# Redesigning a nanobody against a DUF3006 protein

We start with a 124-residue nanobody sitting against the strands of a DUF3006 domain-containing protein from *Oceanobacillus iheyensis*. Every structure and outcome here is computed, and none has been tested experimentally.

Target sequence: MKGIIDRFEKDFAVILVEEQQKEYVLQKSNLPTGCTINSVVQIDERNGQLHVTLDYQQKKQLQDKATALRKALLNKKNPSKLKRKK

Starting design: QVQLQQSGGGLVQAGGSLRLSCAASGRIFDYVVFGWFRQAPGKEREFVGGINFFRDTTTYADSVRGRFTISRDDAKATVYLQMNSLKPEDTAVYYCATGFSTTQIDRADNYDIWGQGTQVTVSS

A model of the two together, with the target as the first chain:
């Protein structure tokens, strides 16, 4: 299931799972490296343990879309002159 | 793998008391909620009470409020259910359970790990 890290309180992370309309709480030591507020995570419950992984795929897709849009806006404004300055 | 080991229970006369124990095989800090449930023959499993370790609060079903008390011993990774003023309708198999969601702690599907169950029989 997919969650978003909402906040950190002491040694705990609070994760919101909109799909279930639930709040999950787990120790920060159980999070993968690189988790921050608003990180998207995948949560897998197996045999009484939460397995949490970062969702890099969604982050990469957003970064790729921003890069593509930035290039498109530059080409509309001045598509030929950018090459001359470089 | 985390396991819950239950103990206590047995036969008691109406008005009597029992204390159930639920010991975790891991550190209690790895779990944020514990719930106690019970199931009488031919009935669905029902919530008895639960403890939220994240907010340090307890919740009880109306049928047991004022008679049952949940407590913990962090050093022993154990949660207790003290049952006082027992009635014949308290006769059931009692289960402890633990999980990670602080939402809907009164629902059985909120819990991933369950104890083996302990029979409590209250005679008149």
């Amino acid at each position: 299931m997919k969650g978003i890290i909402d906040r950190f309180e002491k040694d705990f992370a609070v994760i919101l799972v909109e799909e279930q309309q639930k709040e999950y709480v787990l120790q920060k030591s159980n999070l993968p490296t690189g988790c921050t507020i608003n990180s998207v995570v995948q949560i897998d419950e197996r045999n009484g343990q939460l397995h949490v992984t970062l969702d890099y795929q969604q982050k990469k897709q957003l970064q790729d879309k921003a890069t593509a849009l930035r290039k498109a806006l530059l080409n509309k404004k001045n598509p030929s002159k950018l090459k001359r300055k470089k | 793998q985390v396991q819950l080991q239950q103990s206590g229970g047995g036969l008691v006369q109406a008005g009597g008391s029992l204390r159930l124990s639920c010991a975790a095989s891991g550190r209690i800090f790895d779990y944020v909620v514990f719930g106690w449930f019970r199931q009488a023959p031919g009935k669905e499993r029902e919530f008895v009470g639960g403890i939220n370790f994240f907010r340090d609060t307890t919740t009880y079903a109306d049928s047991v409020r004022g008679r049952f008390t949940i407590s913990r011993d962090d050093a022993k990774a154990t949660v207790y259910l003290q049952m006082n003023s027992l009635k014949p309708e308290d006769t059931a198999v009692y289960y402890c359970a633990t999980g990670f969601s602080t939402t809907q702690i009164d629902r059985a599907d909120n819990y991933d790990i369950w104890g083996q169950g302990t029979q409590v029989t209250v005679s008149s």

Numbering runs sequentially along each chain, without an antibody scheme. The binder's CDR3 loop pairs backbone to backbone with target Glu23 and Val25. CDR2 covers a patch around target Phe12, while CDR1 hydrogen-bonds to target Gln27 and Gly48.

## Phe54Leu and Asp112Ser

CDR2's Phe54 rests against target Glu9, Phe12, Val14 and Val25, and CDR3's Asp112 lies near target Glu45. Do Phe54Leu and Asp112Ser weaken or strengthen predicted binding?

They strengthen it, and both carry forward. Leu54 gives up target Val14, while Ser112 hydrogen-bonds to target Glu45. Relieving repulsion between acids plausibly helps, though this candidate cannot separate the changes.

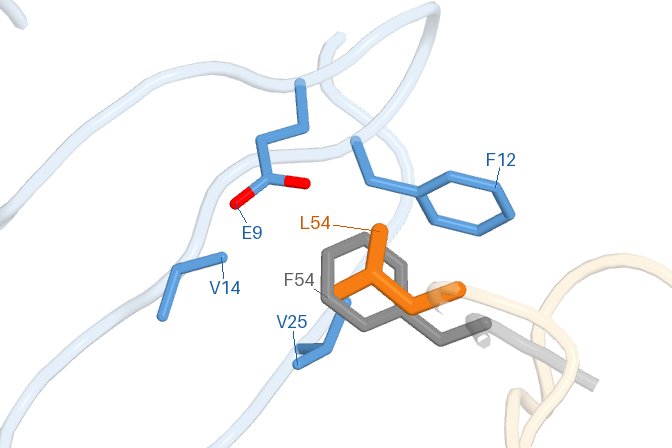
Phe54Leu, old side chain gray and new orange, with target Glu9, Phe12, Val14 and Val25 in blue. Only one of the repeated predictions is pictured each time, with dashes for its possible hydrogen bonds; only those that persist from model to model count as bonds in the text.

## Ser101Val

CDR3's Ser101 hydrogen-bonds to the backbone of target Glu23. Does Ser101Val leave predicted binding unchanged?

No, it goes up, giving the best design so far. Val101 nestles against target Lys22 and Tyr24, and binder Thr102 recovers the backbone pairing with target Glu23 that the previous candidate lost. Valine favors extended backbones, which may suit this strand.

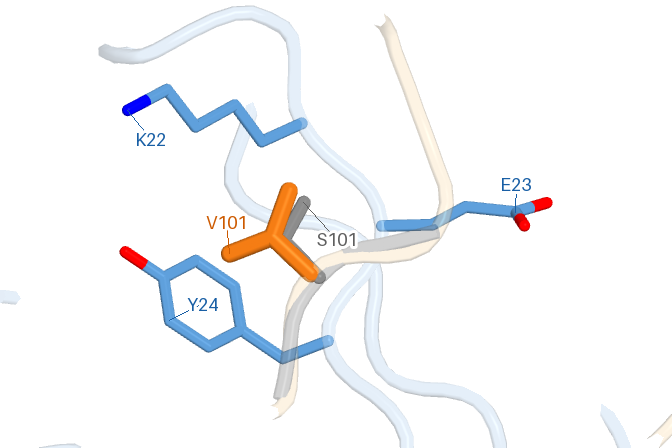
Ser101Val with target Lys22, Glu23 and Tyr24.

## Phe100Leu and Ile113Asn

In CDR3, Phe100 pairs with target Val25's backbone and contacts target Gln49 and Leu50, while Ile113 meets target Gly48. Do Phe100Leu and Ile113Asn reduce predicted affinity?

Yes, they reduce it, and neither stays. Leu100 keeps those contacts and adds target Glu45, but Asn113 only grazes target Gly48, and binder Val32 leaves target Val25. Either change could be responsible.

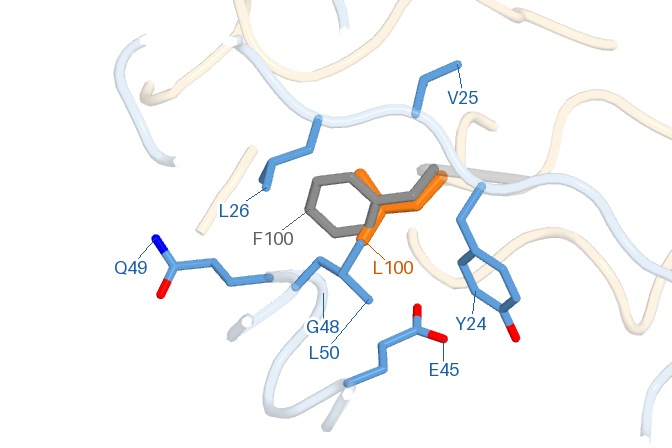
Phe100Leu with target residues including Val25, Glu45, Gln49 and Leu50.

## Asn110Glu

CDR3's Asn110 lies against target Lys22 and hydrogen-bonds to it. Say we engineer Asn110Glu into the binder: gain, loss, or no real change in modelled binding?

A large loss, so asparagine stays. Glu110 forms a salt bridge with that lysine, and binder Phe100 gains packing. These seemingly favorable contacts do not explain the result.

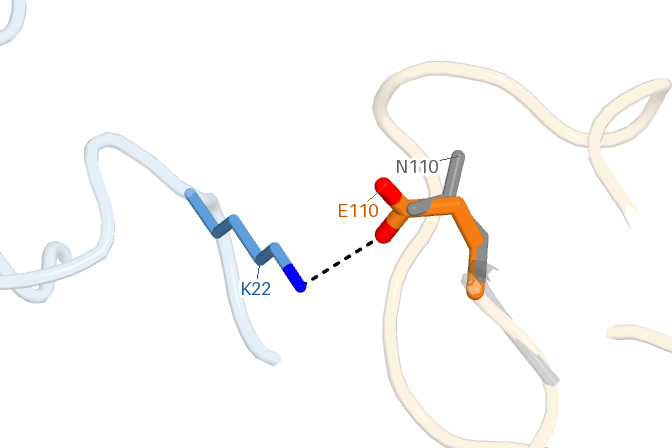
Asn110Glu with target Lys22, the old binder laid onto the new pose.

## Ser112Gln

Binder Ser112 hydrogen-bonds to target Glu45. True or false: Ser112Gln strengthens predicted binding?

False; it is essentially unchanged, and serine remains. Gln112 trades the bond for packing against target Glu45 and Gly48, while binder Ile113 loses that glycine. Either neutral, polar side chain seems acceptable beside the acid.

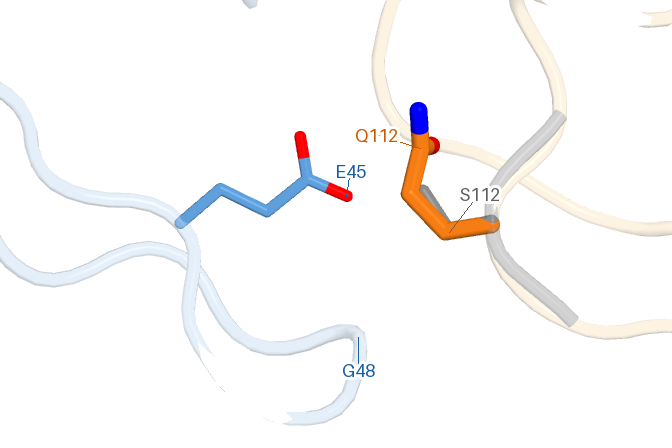
Ser112Gln with target Glu45 and Gly48, the old binder laid onto the new pose.

## Phe53Tyr

CDR2's Phe53 makes no lasting contact with the target. In your opinion, does Phe53Tyr push computed affinity up or down?

Neither direction, it seems, so phenylalanine stays. Tyr53 merely brushes target Lys10, probably leaving its added hydroxyl little to do.

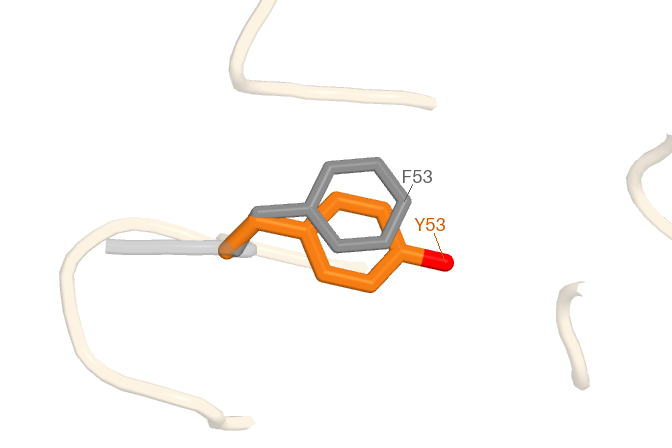
Phe53Tyr, with no target residue close enough to draw.

## Asp30Glu and Ser112Leu

CDR1's Asp30 skims target Gln27 and Asn30, and binder Ser112 still bonds to target Glu45. Do Asp30Glu and Ser112Leu weaken or strengthen modelled binding?

They weaken it, and both are dropped. Glu30 remains peripheral, while Leu112 lies against target Glu45 and Gly48 without the hydrogen bond. Glutamine loses that bond harmlessly, so a greasy group beside the acid may be the trouble, although Asp30Glu could contribute.

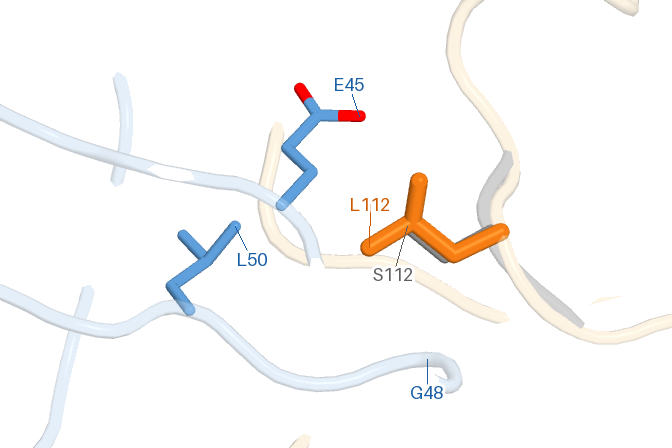
Ser112Leu with target Glu45, Gly48 and Leu50, the old binder laid onto the new pose.

## Thr102Glu

CDR3's Thr102 holds target Glu23 through backbone and side-chain hydrogen bonds and touches target Val25. Does Thr102Glu leave predicted binding unchanged?

No, it goes down, so threonine stays. Glu102 brings negative charge beside target Glu23, and both it and binder Thr103 lose their bonds there. Repulsion probably loosens the strand pairing.

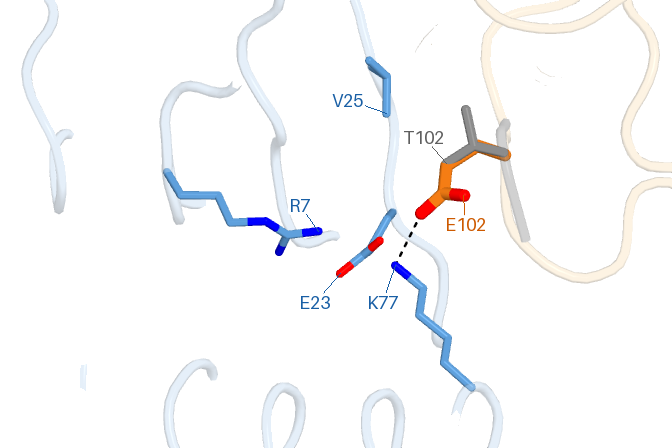
Thr102Glu with target Arg7, Glu23, Val25 and Lys77, the old binder laid onto the new pose.

## Phe100Gly and Thr102Tyr

Binder Phe100 and Thr102 pair with the target's backbone at Val25 and Glu23. Do Phe100Gly and Thr102Tyr reduce expected affinity?

Yes, sharply, and both are discarded. The binder can no longer be placed reliably. Glycine removes packing and adds flexibility, while tyrosine may crowd the strand; either could be to blame.

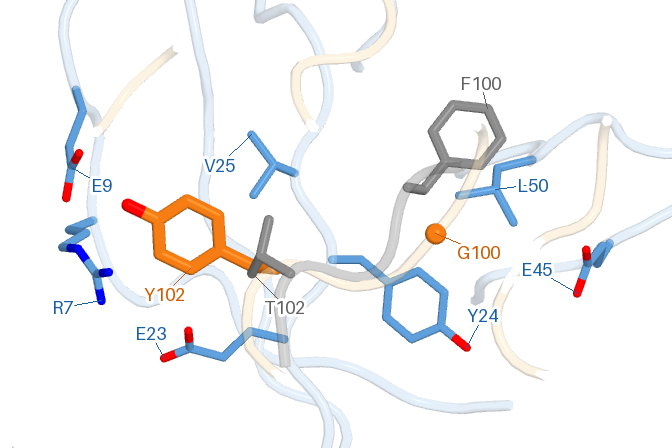
Phe100Gly and Thr102Tyr with target residues including Glu23, Tyr24, Val25 and Leu50.

## Phe29Pro

The backbone of CDR1's Phe29 hydrogen-bonds to target Gln27. Say we introduce Phe29Pro: gain, loss, or no real change in predicted binding?

A large loss, and phenylalanine remains. No trustworthy pose emerges. Proline lacks an amide hydrogen and restricts the backbone, so it may break that bond or reshape the loop.

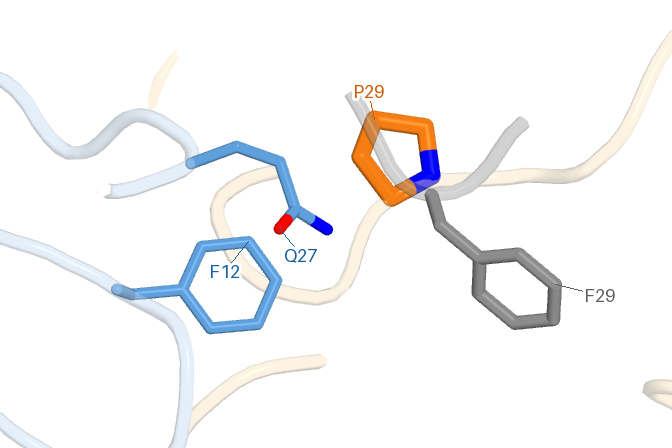
Phe29Pro with target Phe12 and Gln27, the variant laid onto the earlier design's pose.

## Leu54Phe

Binder Leu54 touches target Glu9, Phe12 and Val25. True or false: the reversal Leu54Phe strengthens computed binding?

False; it is about the same, and leucine stays. Phe54 regains target Val14, but this largely hydrophobic patch appears content with either residue. That points to Asp112Ser as the likelier source of the first candidate's gain.

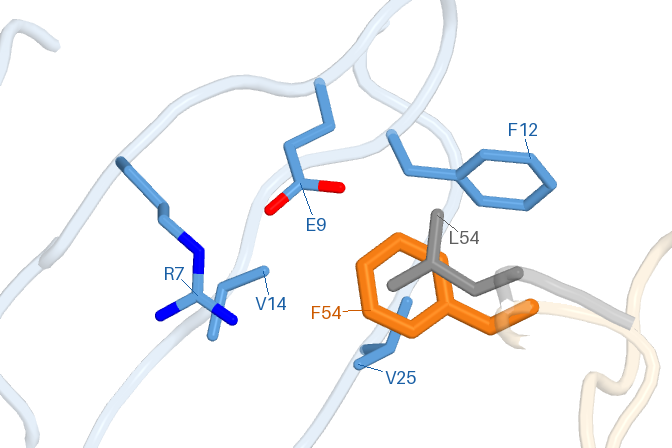
Leu54Phe with target Arg7, Glu9, Phe12, Val14 and Val25.

## Phe100His

Binder Phe100 pairs with target Val25 and leans on target Gln49 and Leu50. Would you say Phe100His pushes predicted affinity up or down?

Up, making this the best design so far. His100 preserves those contacts and adds a hydrogen bond to target Val25's backbone. A compact ring that both packs and hydrogen-bonds seems to suit this partly polar site.

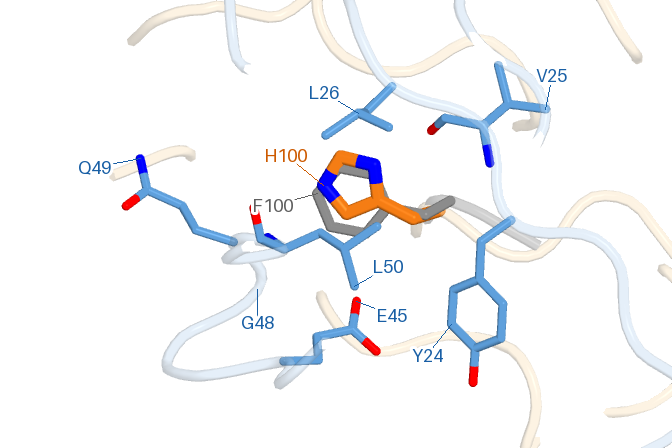
Phe100His with target residues including Val25, Glu45, Gln49 and Leu50.

## Ile113Lys

Binder Ile113 rests on Gly48 in a target loop. Does Ile113Lys weaken or strengthen modelled binding?

It weakens it, and the candidate is set aside. Lys113 still touches that glycine and bonds to target Asn47's backbone, while binder Asp30 bonds to target Asn30. These added contacts leave the decline unexplained.

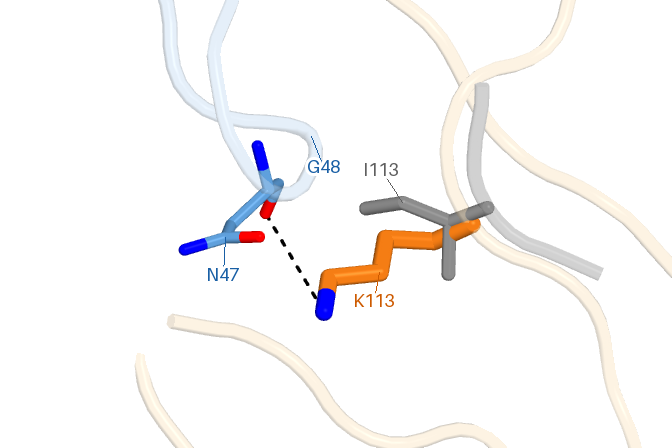
Ile113Lys with target Asn47 and Gly48.

## His100Trp

Binder His100 bonds to target Val25 and contacts target Gln49 and Leu50. Does His100Trp leave predicted binding unchanged?

No, it falls steeply, so histidine stays. Trp100 spreads onto target Leu26, Glu45 and Gly48 but lacks histidine's side-chain bond, and binder Thr102 loses a bond to target Glu23's backbone. The larger ring may strain the fit along the strand.

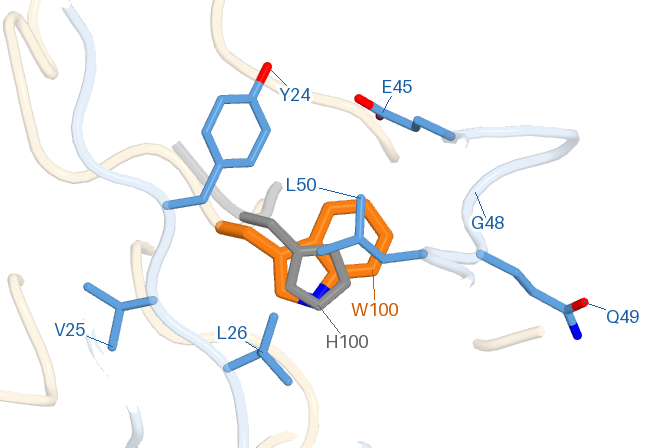
His100Trp with target residues including Val25, Leu26, Glu45 and Gly48.

## Thr102Val

Binder Thr102 bonds to target Glu23 through both backbone and hydroxyl. Does Thr102Val reduce computed affinity?

No, it leaves it much as it is, and the change is not adopted. Val102 keeps the backbone pairing and sits against target Glu23 and Val25. Valine resembles threonine in shape, suggesting that shape matters more here than the hydroxyl.

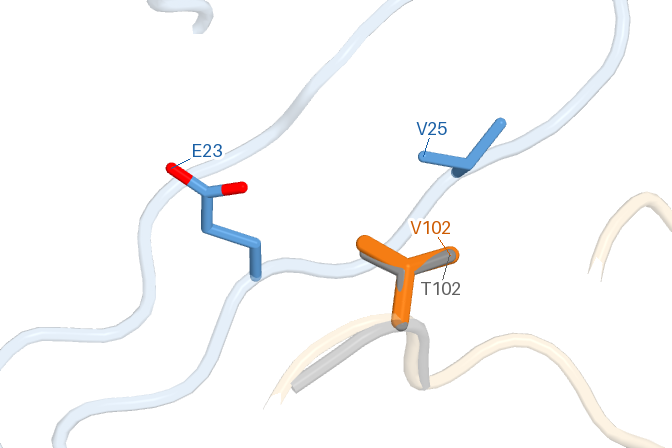
Thr102Val with target Glu23 and Val25.

## Asn52Ser, Thr102Val, Gln104Gly and Ile113Lys

CDR2's Asn52 and CDR3's Gln104 have no persistent target contacts; binder Thr102 holds target Glu23, and binder Ile113 meets target Gly48. Say we combine Asn52Ser, Thr102Val, Gln104Gly and Ile113Lys: gain, loss, or no real change in predicted binding?

A gain, and all four are kept. Ser52 and Gly104 still make no lasting contact, Val102 keeps its pairing, and Lys113 rests against target Asn47. Framework Val2 reaches target Gly48 as binder Tyr31 loses its bond there, and binder Leu54 gains target Val14 and Val25. Alone, Thr102Val is neutral and Ile113Lys unfavorable, so the loops may settle differently in combination; no single change earns the credit.

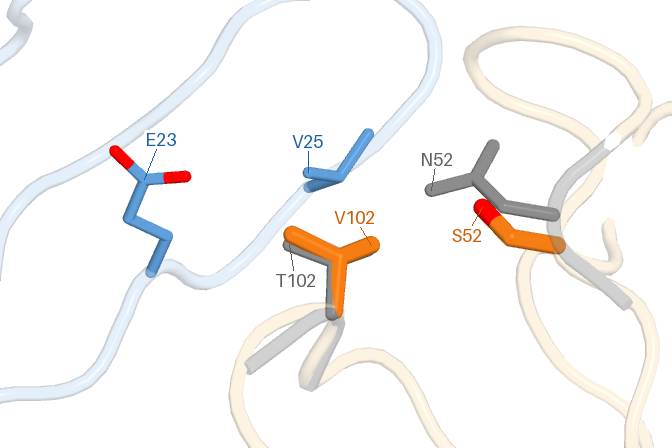
Thr102Val and Asn52Ser with target Glu23 and Val25.

## What this target wants from a binder

That last candidate is the best overall, predicted to be far better than the start, with a confidently modelled interface. It carries Asn52Ser, Phe54Leu, Phe100His, Ser101Val, Thr102Val, Gln104Gly, Asp112Ser and Ile113Lys.

Final design: QVQLQQSGGGLVQAGGSLRLSCAASGRIFDYVVFGWFRQAPGKEREFVGGISFLRDTTTYADSVRGRFTISRDDAKATVYLQMNSLKPEDTAVYYCATGHVVTGIDRADNYSKWGQGTQVTVSS

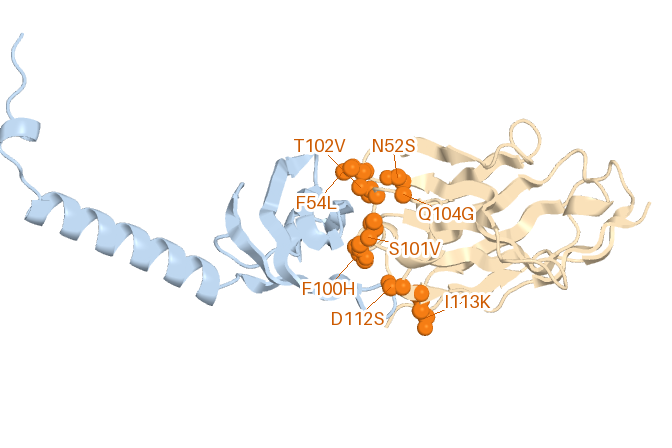
The final complex, target pale blue and binder pale orange, with side chains that differ from the start as orange spheres.

The predictions favor a CDR3 that pairs with the target strand from Glu23 to Val25. On the binder, they prefer histidine at 100, which in the final design also bonds to target Glu45, valine at 101, and a small branched residue, threonine or valine, at 102. Around that core, they favor leucine or phenylalanine at 54 over the hydrophobic patch, asparagine at 110 facing target Lys22, and neutral, polar serine or glutamine at 112 beside target Glu45.

They argue against proline at binder position 29, tryptophan at 100, glutamate at 102 or 110, and probably aspartate at 112. Lysine at 113 is favored only in combination. Extra contacts, even a salt bridge, do not by themselves promise stronger predicted binding.